# Designing a nanobody against a DUF4160 protein

The target was a DUF4160 domain-containing protein from Bacillales: MPKISEFGGISIYLYYNDHDPPHFHVIYSELRTRIEIMTGEYLREDKPLPRTKEKDVIMWLDIHKGDMIKAWYECRCKEAPRKIPPLY

The starting binder was a 121-residue nanobody: QVQLVESGGGLVQAGGSLRLSCAASGYTSNTLYNGWFRQAPGKEREGVAAMRPDGRTPLYADSVKGRFTISRDKGKNTVYLQMDSLKPEDTATYYCAARLRISRYGYYRQWGQGTQVTVSS

Predicted complex (target, then binder):
Amino acid sequence: MPKISEFGGISIYLYYNDHDPPHFHVIYSELRTRIEIMTGEYLREDKPLPRTKEKDVIMWLDIHKGDMIKAWYECRCKEAPRKIPPLY
Amino acid sequence: QVQLVESGGGLVQAGGSLRLSCAASGYTSNTLYNGWFRQAPGKEREGVAAMRPDGRTPLYADSVKGRFTISRDKGKNTVYLQMDSLKPEDTATYYCAARLRISRYGYYRQWGQGTQVTVSS
Repeated sequence: MPKISEFGGISIYLYYNDHDPPHFHVIYSELRTRIEIMTGEYLREDKPLPRTKEKDVIMWLDIHKGDMIKAWYECRCKEAPRKIPPLY
Repeated sequence: QVQLVESGGGLVQAGGSLRLSCAASGYTSNTLYNGWFRQAPGKEREGVAAMRPDGRTPLYADSVKGRFTISRDKGKNTVYLQMDSLKPEDTATYYCAARLRISRYGYYRQWGQGTQVTVSS
């Protein structure tokens, strides 16, 4: 499971053979959750991040969405996905 | 409800500068970020720049880093995009955006009407 980025105690991961729709995994402390790339919405019934961390992830995602989608498809093709610059 | 009104678009020669303004009005307590997006004909709308509501942590698309600067007016709900060293590929309709959390219904992105920026070669 490649790490795509990290910032503020947040780790962003993709899986090599994950299911649609395109989504990514967020680890913050013991919290593990999933966010759909195109919408920024949590996958059904996943727990939300703390509000301040959620704001950071969604802002980061909306600016880097194109690269996130490309990284997701790279994982689907079993290629090493690109890394994405951290928010800070 | 947030209402967003862009201004400052226009025609400029390559290498020139423009400053876009976005006046925001209404309830903003649930705002995740303020930002700018753009859409060229035949392309999908793409993120250009964003910042936290307090004006900290500006973030830029790679294609505009070093040329564009996002900022806000302290105490006025106005967000700016300073665009320098403009290129013809920057030609697009520019949209001010605010993204808001609506706890029951997820996220909501409010758009302005857009302002046209045209960069001639």

The site centred on a helical stretch of the target, where hydrophobic Ile58, Met59, Trp60 and Ile63 lay among charged Glu54, Lys55, Asp56, Asp62 and Lys65. Loop residues, including Thr39 to Tyr42 and Leu87, completed it. Numbering is sequential along each chain, without an antibody scheme.

Every structure and effect described here came from computational prediction, not measurement. Each mutant was built on, and compared with, the best design so far, called the incumbent.

## CDR1 and CDR2 on the helical face

The first mutant combined Y33D and A50V, and binding was predicted to weaken greatly. The binder's Tyr33 had rested on the target's Ile58 and Met59 and hydrogen-bonded to Asp62, while Ala50 met the target's Met59 and Ile63. The mutant had no reliable pose. Aspartate might have repelled Asp62, or valine crowded the helix, but the effects could not be separated.

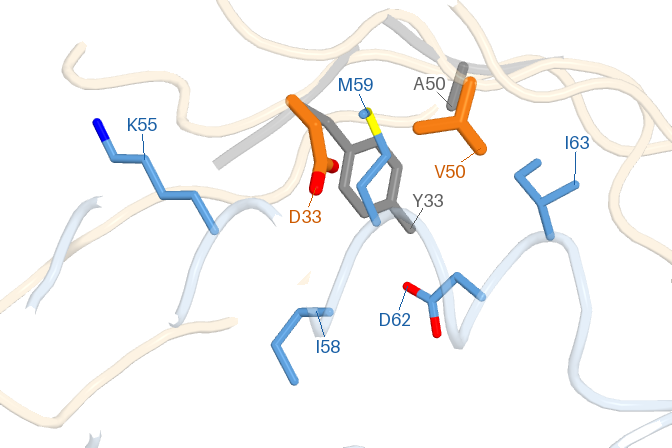
Y33D and A50V overlaid on the earlier pose near target Ile58, Met59, Asp62 and Ile63, with old side chains gray, new ones orange and target residues blue. Here and below, any dashes link polar atoms that lie close in one sampled model; only those that persist from model to model count as bonds in the text.

Y33L alone also brought a large predicted weakening, again without a dependable pose. Leucine is hydrophobic but lacks tyrosine's ring and hydroxyl, so grease alone seemed insufficient beside the target's Asp62.

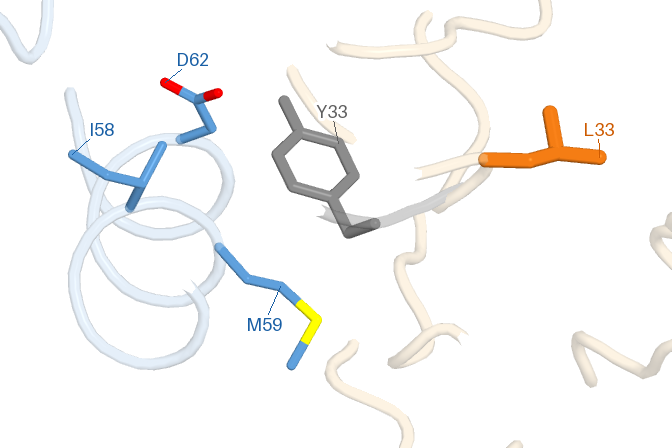
Y33L overlaid on the earlier pose, with target Ile58, Met59 and Asp62.

## CDR3 beside the Gly40 loop

Y107M was predicted to strengthen binding greatly, and this mutant became the incumbent. The binder's Tyr107 had touched the target's Gly40 and Glu54, hydrogen-bonding to the latter. Methionine instead lay against Gly40, Glu41 and Ile58 and made a backbone hydrogen bond to Glu41, suggesting that CDR3 had settled better against the loop. The binder's Arg52 also gained contact with the target's Met59.

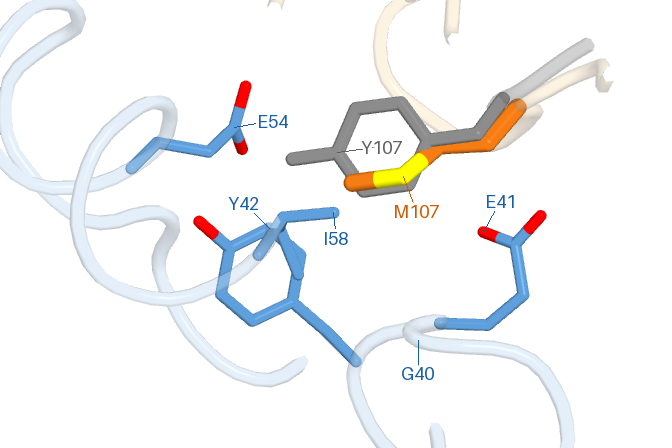
Y107M with target Gly40, Glu41, Tyr42, Glu54 and Ile58.

## The hydrophobic patch and the flanking charges

With L59M, predicted binding weakened. The binder's Leu59, in CDR2, had nestled against the target's Trp60, Ile63 and Leu87. Methionine kept all three and reached His64 too, so an extra contact was no guarantee of improvement. Leucine's compact branching may simply have fitted better.

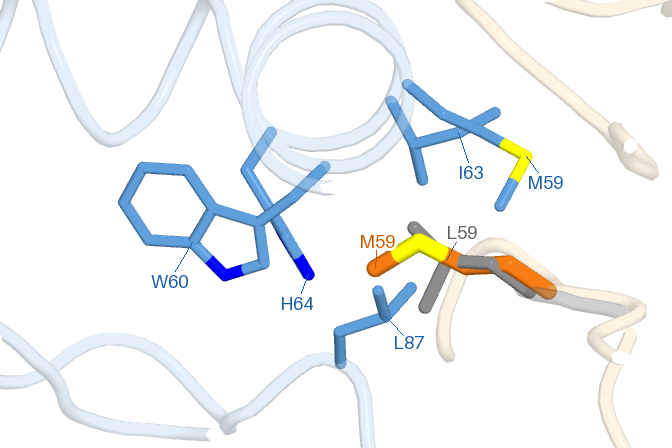
L59M with target Met59, Trp60, Ile63, His64 and Leu87.

Pairing R52S with R101N was predicted to weaken binding sharply. The binder's Arg52 had formed a salt bridge with the target's Asp56, and Arg101 in CDR3 had bridged to Glu41 and Glu54. No trustworthy pose emerged. Neutral side chains cannot form these bridges, a plausible cause, though neither change was isolated.

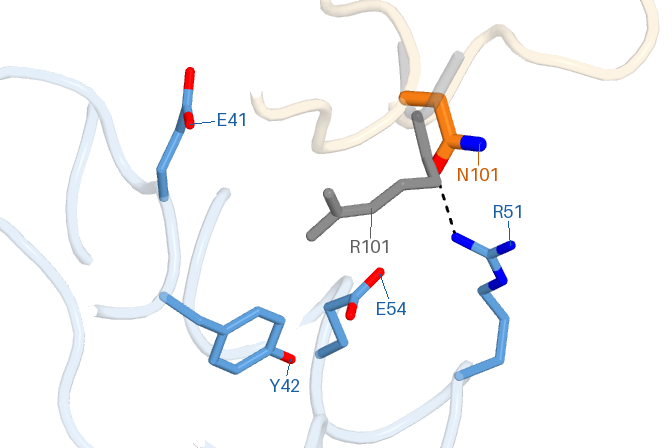
R101N with target Glu41, Tyr42, Arg51 and Glu54.

L59T weakened predicted binding by a wide margin and left the pose uncertain. Threonine, shorter and more polar than leucine, probably covered the target's Trp60, Ile63 and Leu87 poorly.

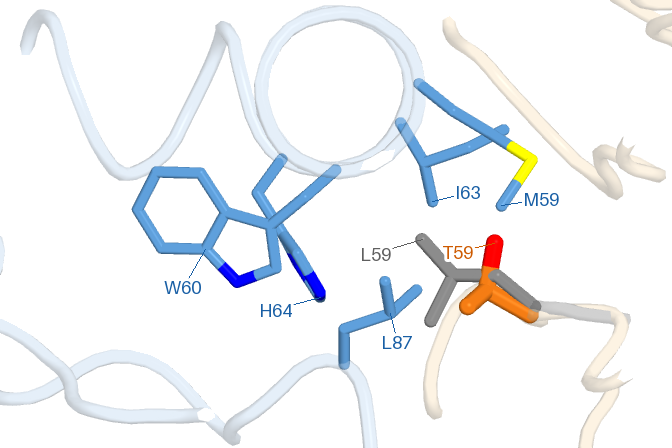
L59T overlaid on the earlier pose, with target Trp60, Ile63 and Leu87.

For L59F with R99K, the prediction was much weaker binding. Besides Leu59's packing, this disturbed the binder's Arg99, which had hydrogen-bonded to the target's Thr39 backbone, leaned on Ile58 and paired with Asp62. Lysine keeps the charge but offers fewer hydrogen bonds, and phenylalanine is bulkier than leucine. Without a credible pose, either could have been responsible.

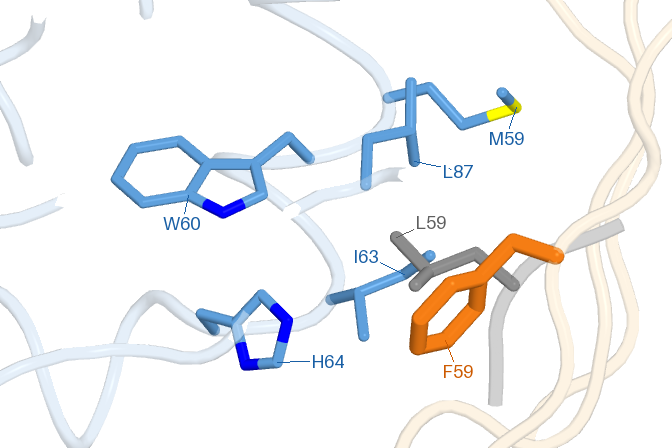
L59F with target Trp60, Ile63 and Leu87.

S29D with R109M was predicted to strengthen binding, and both changes entered the incumbent. Binder position 29, in CDR1, had no lasting target contact before or after. Arg109 in CDR3 had paired with the target's Asp62 but sat near the positive Lys65, whereas methionine only grazed Asp62. Relieving that repulsion may have outweighed the lost salt bridge, although S29D could also have contributed.

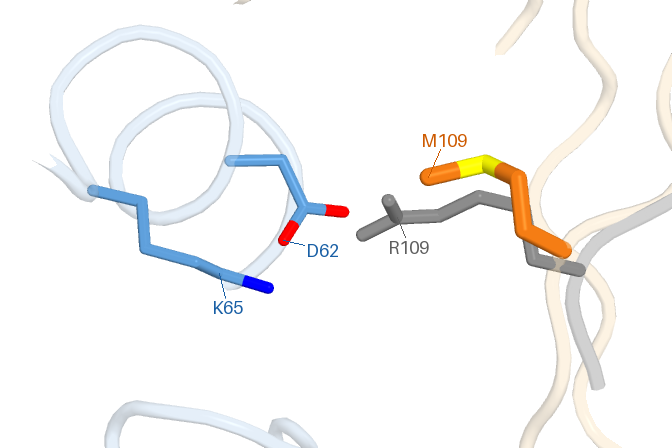
R109M with target Asp62 and Lys65.

A large predicted weakening followed R99S with M107Y. The binder's Ser99 only brushed the target's Ile58 and Asp62, losing arginine's salt bridge and its bond to Thr39. Tyr107 touched Thr39, Gly40 and Ile58 and hydrogen-bonded to Asp62, but lacked the backbone bond to Glu41. Tyrosine had already fared worse than methionine here, so the cost of R99S itself remained unclear.

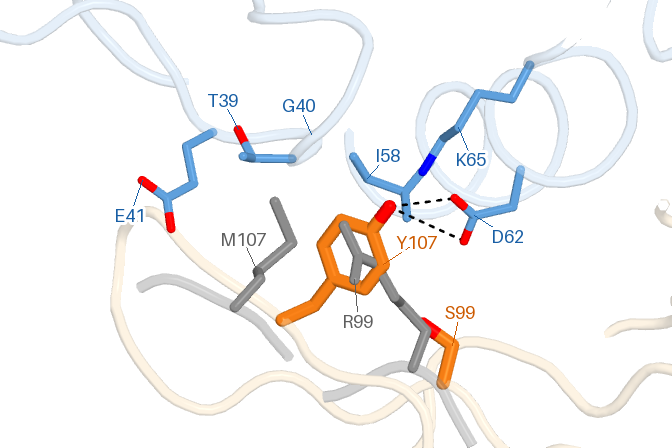
M107Y and R99S with target Thr39, Gly40, Glu41, Ile58 and Asp62.

Y33K with L59Y was expected to weaken binding greatly, and its placement was unreliable. The binder's lysine might in principle have paired with the target's Asp62, but it gave up the ring that had covered Ile58 and Met59. Tyrosine, meanwhile, brought bulk and a hydroxyl to the hydrophobic patch around Trp60.

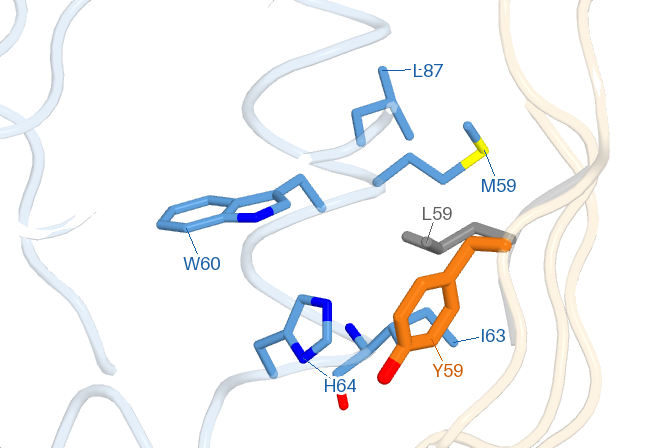
L59Y overlaid on the earlier pose, with target Met59, Trp60, Ile63 and Leu87.

Combining L59M with R99L left predicted binding far weaker, with no convincing pose. L59M alone had done less harm in an earlier incumbent. This hinted that the binder needed Arg99's bonds to the target's Thr39 and Asp62, which a leucine side chain cannot make.

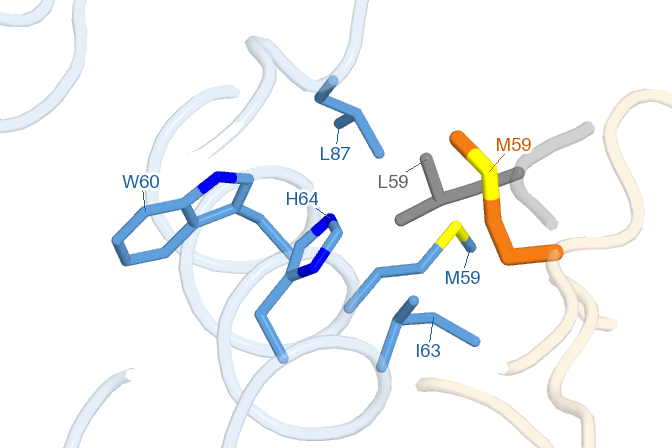
L59M with target Met59, Trp60, Ile63 and Leu87.

## The rim and the helical face revisited

R52S with M107F left predicted binding about unchanged, and the incumbent stayed. The binder's Ser52 lost the bridge to the target's Asp56 and scarcely reached Met59. Phe107 lacked the backbone bond to Glu41 but spread across Gly40, Glu41, Tyr42, Glu54 and Ile58. The changes may have offset each other. Still, Arg52 was dispensable here, which cast suspicion on R101N in the earlier pair.

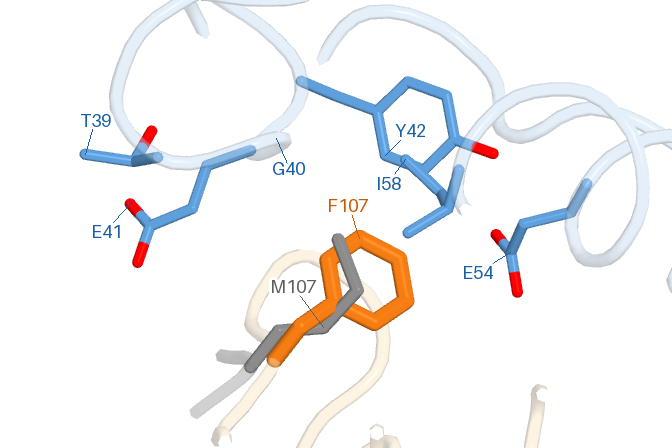
M107F with target Gly40, Glu41, Tyr42, Glu54 and Ile58.

P58T in CDR2 with Y108S in CDR3 was predicted to strengthen binding, giving a new incumbent. Neither binder position touched the target consistently, before or after. Elsewhere, Met107 lost the target's Ile58 and Arg99 came near Lys65, so the contacts did not explain the gain. An effect on loop shape was possible.

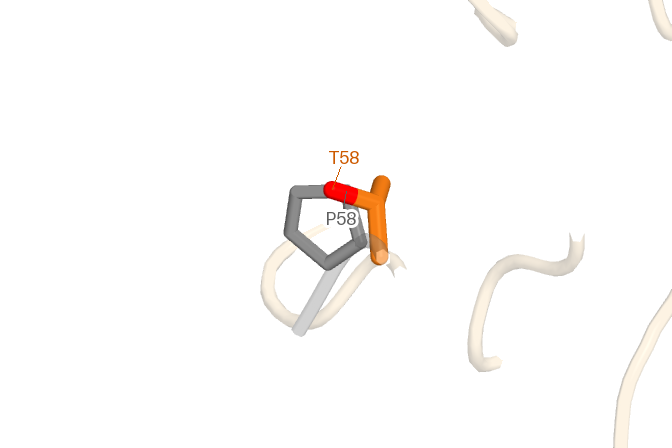
P58T, with no target residue close enough to be drawn.

Y33M with G106D was predicted to weaken binding severely. The binder's Met33 still touched the target's Met59 and Asp62 but lost Ile58 and the hydrogen bond. In CDR3, Gly106 had just skimmed the target's Glu41, and aspartate now set a like charge beside it. Both looked unfavorable, despite new packing by the binder's Phe37, Met107 and Met109.

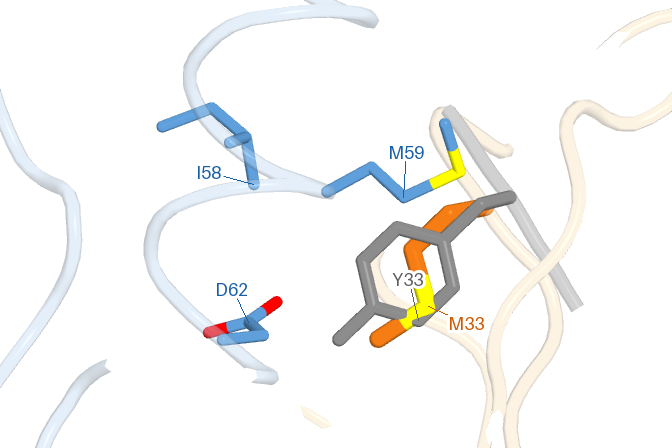
Y33M with target Ile58, Met59 and Asp62.

I102T made essentially no difference to predicted binding and was not kept. Neither side chain at this CDR3 position held contact with the target, consistent with that indifference.

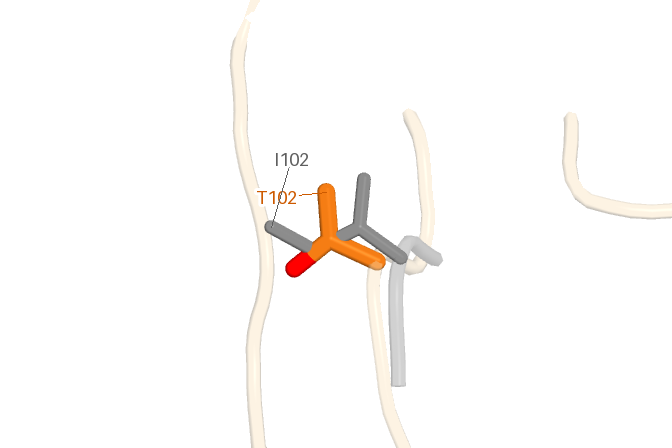
I102T, with no target residue near enough to be shown.

L32D with R104G weakened predicted binding and shifted the pose. The binder's Leu32, in CDR1, had lain against the target's Lys55 and Ile58, but aspartate kept only Lys55. Gly104 gave up arginine's contact with the target's Pro48. The binder's Tyr33 also lost Ile58, and Arg99 its bond to Thr39. Reduced packing probably loosened the fit, though neither change was tested alone.

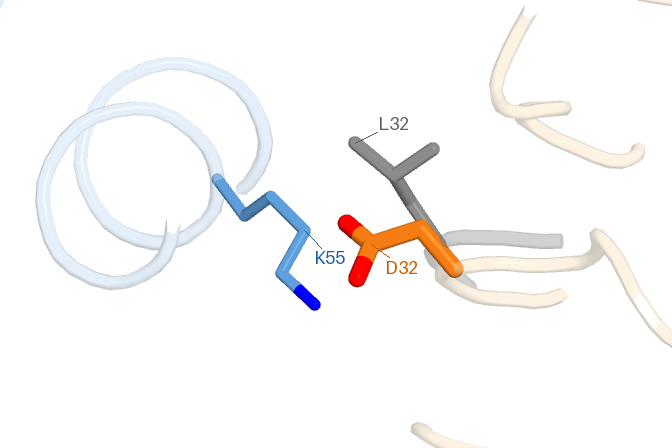
L32D beside target Lys55, with the old binder overlaid on the new pose.

## What this target wants

The best design carried S29D, P58T, Y107M, Y108S and R109M: QVQLVESGGGLVQAGGSLRLSCAASGYTDNTLYNGWFRQAPGKEREGVAAMRPDGRTTLYADSVKGRFTISRDKGKNTVYLQMDSLKPEDTATYYCAARLRISRYGMSMQWGQGTQVTVSS

Its modelled interface was confident, and it was predicted to bind far more strongly than the starting nanobody.

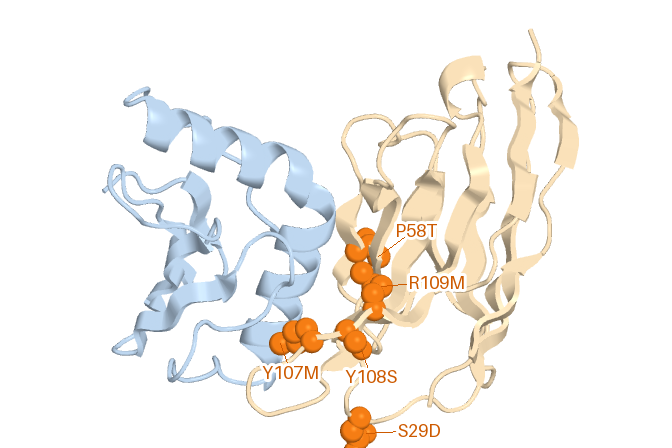
The whole final complex, target pale blue and binder pale orange, with side chains that differ from the start as orange spheres.

On the helical face, the predictions favored Tyr33, with a ring for the target's Ile58 and Met59 and a hydroxyl for Asp62, and Leu59, a medium-sized branched hydrophobe against Trp60, Ile63 and Leu87. Every mutant altering either fared worse. The binder's Leu32 and small Ala50 extended this packing, though their evidence came only from paired changes.

In CDR3, the predictions favored methionine over tyrosine at 107, beside the target's Gly40 and Glu41, with phenylalanine a possible alternative. Paired changes also supported keeping Arg99 for the target's Thr39 and Asp62 and Arg101 for Glu54, with a neutral residue at 109 near Lys65.

The predictions argued against shrinking, enlarging or adding polarity to the binder's hydrophobic anchors and, more tentatively, against acidic side chains facing the target's Glu41, Ile58 or Asp62.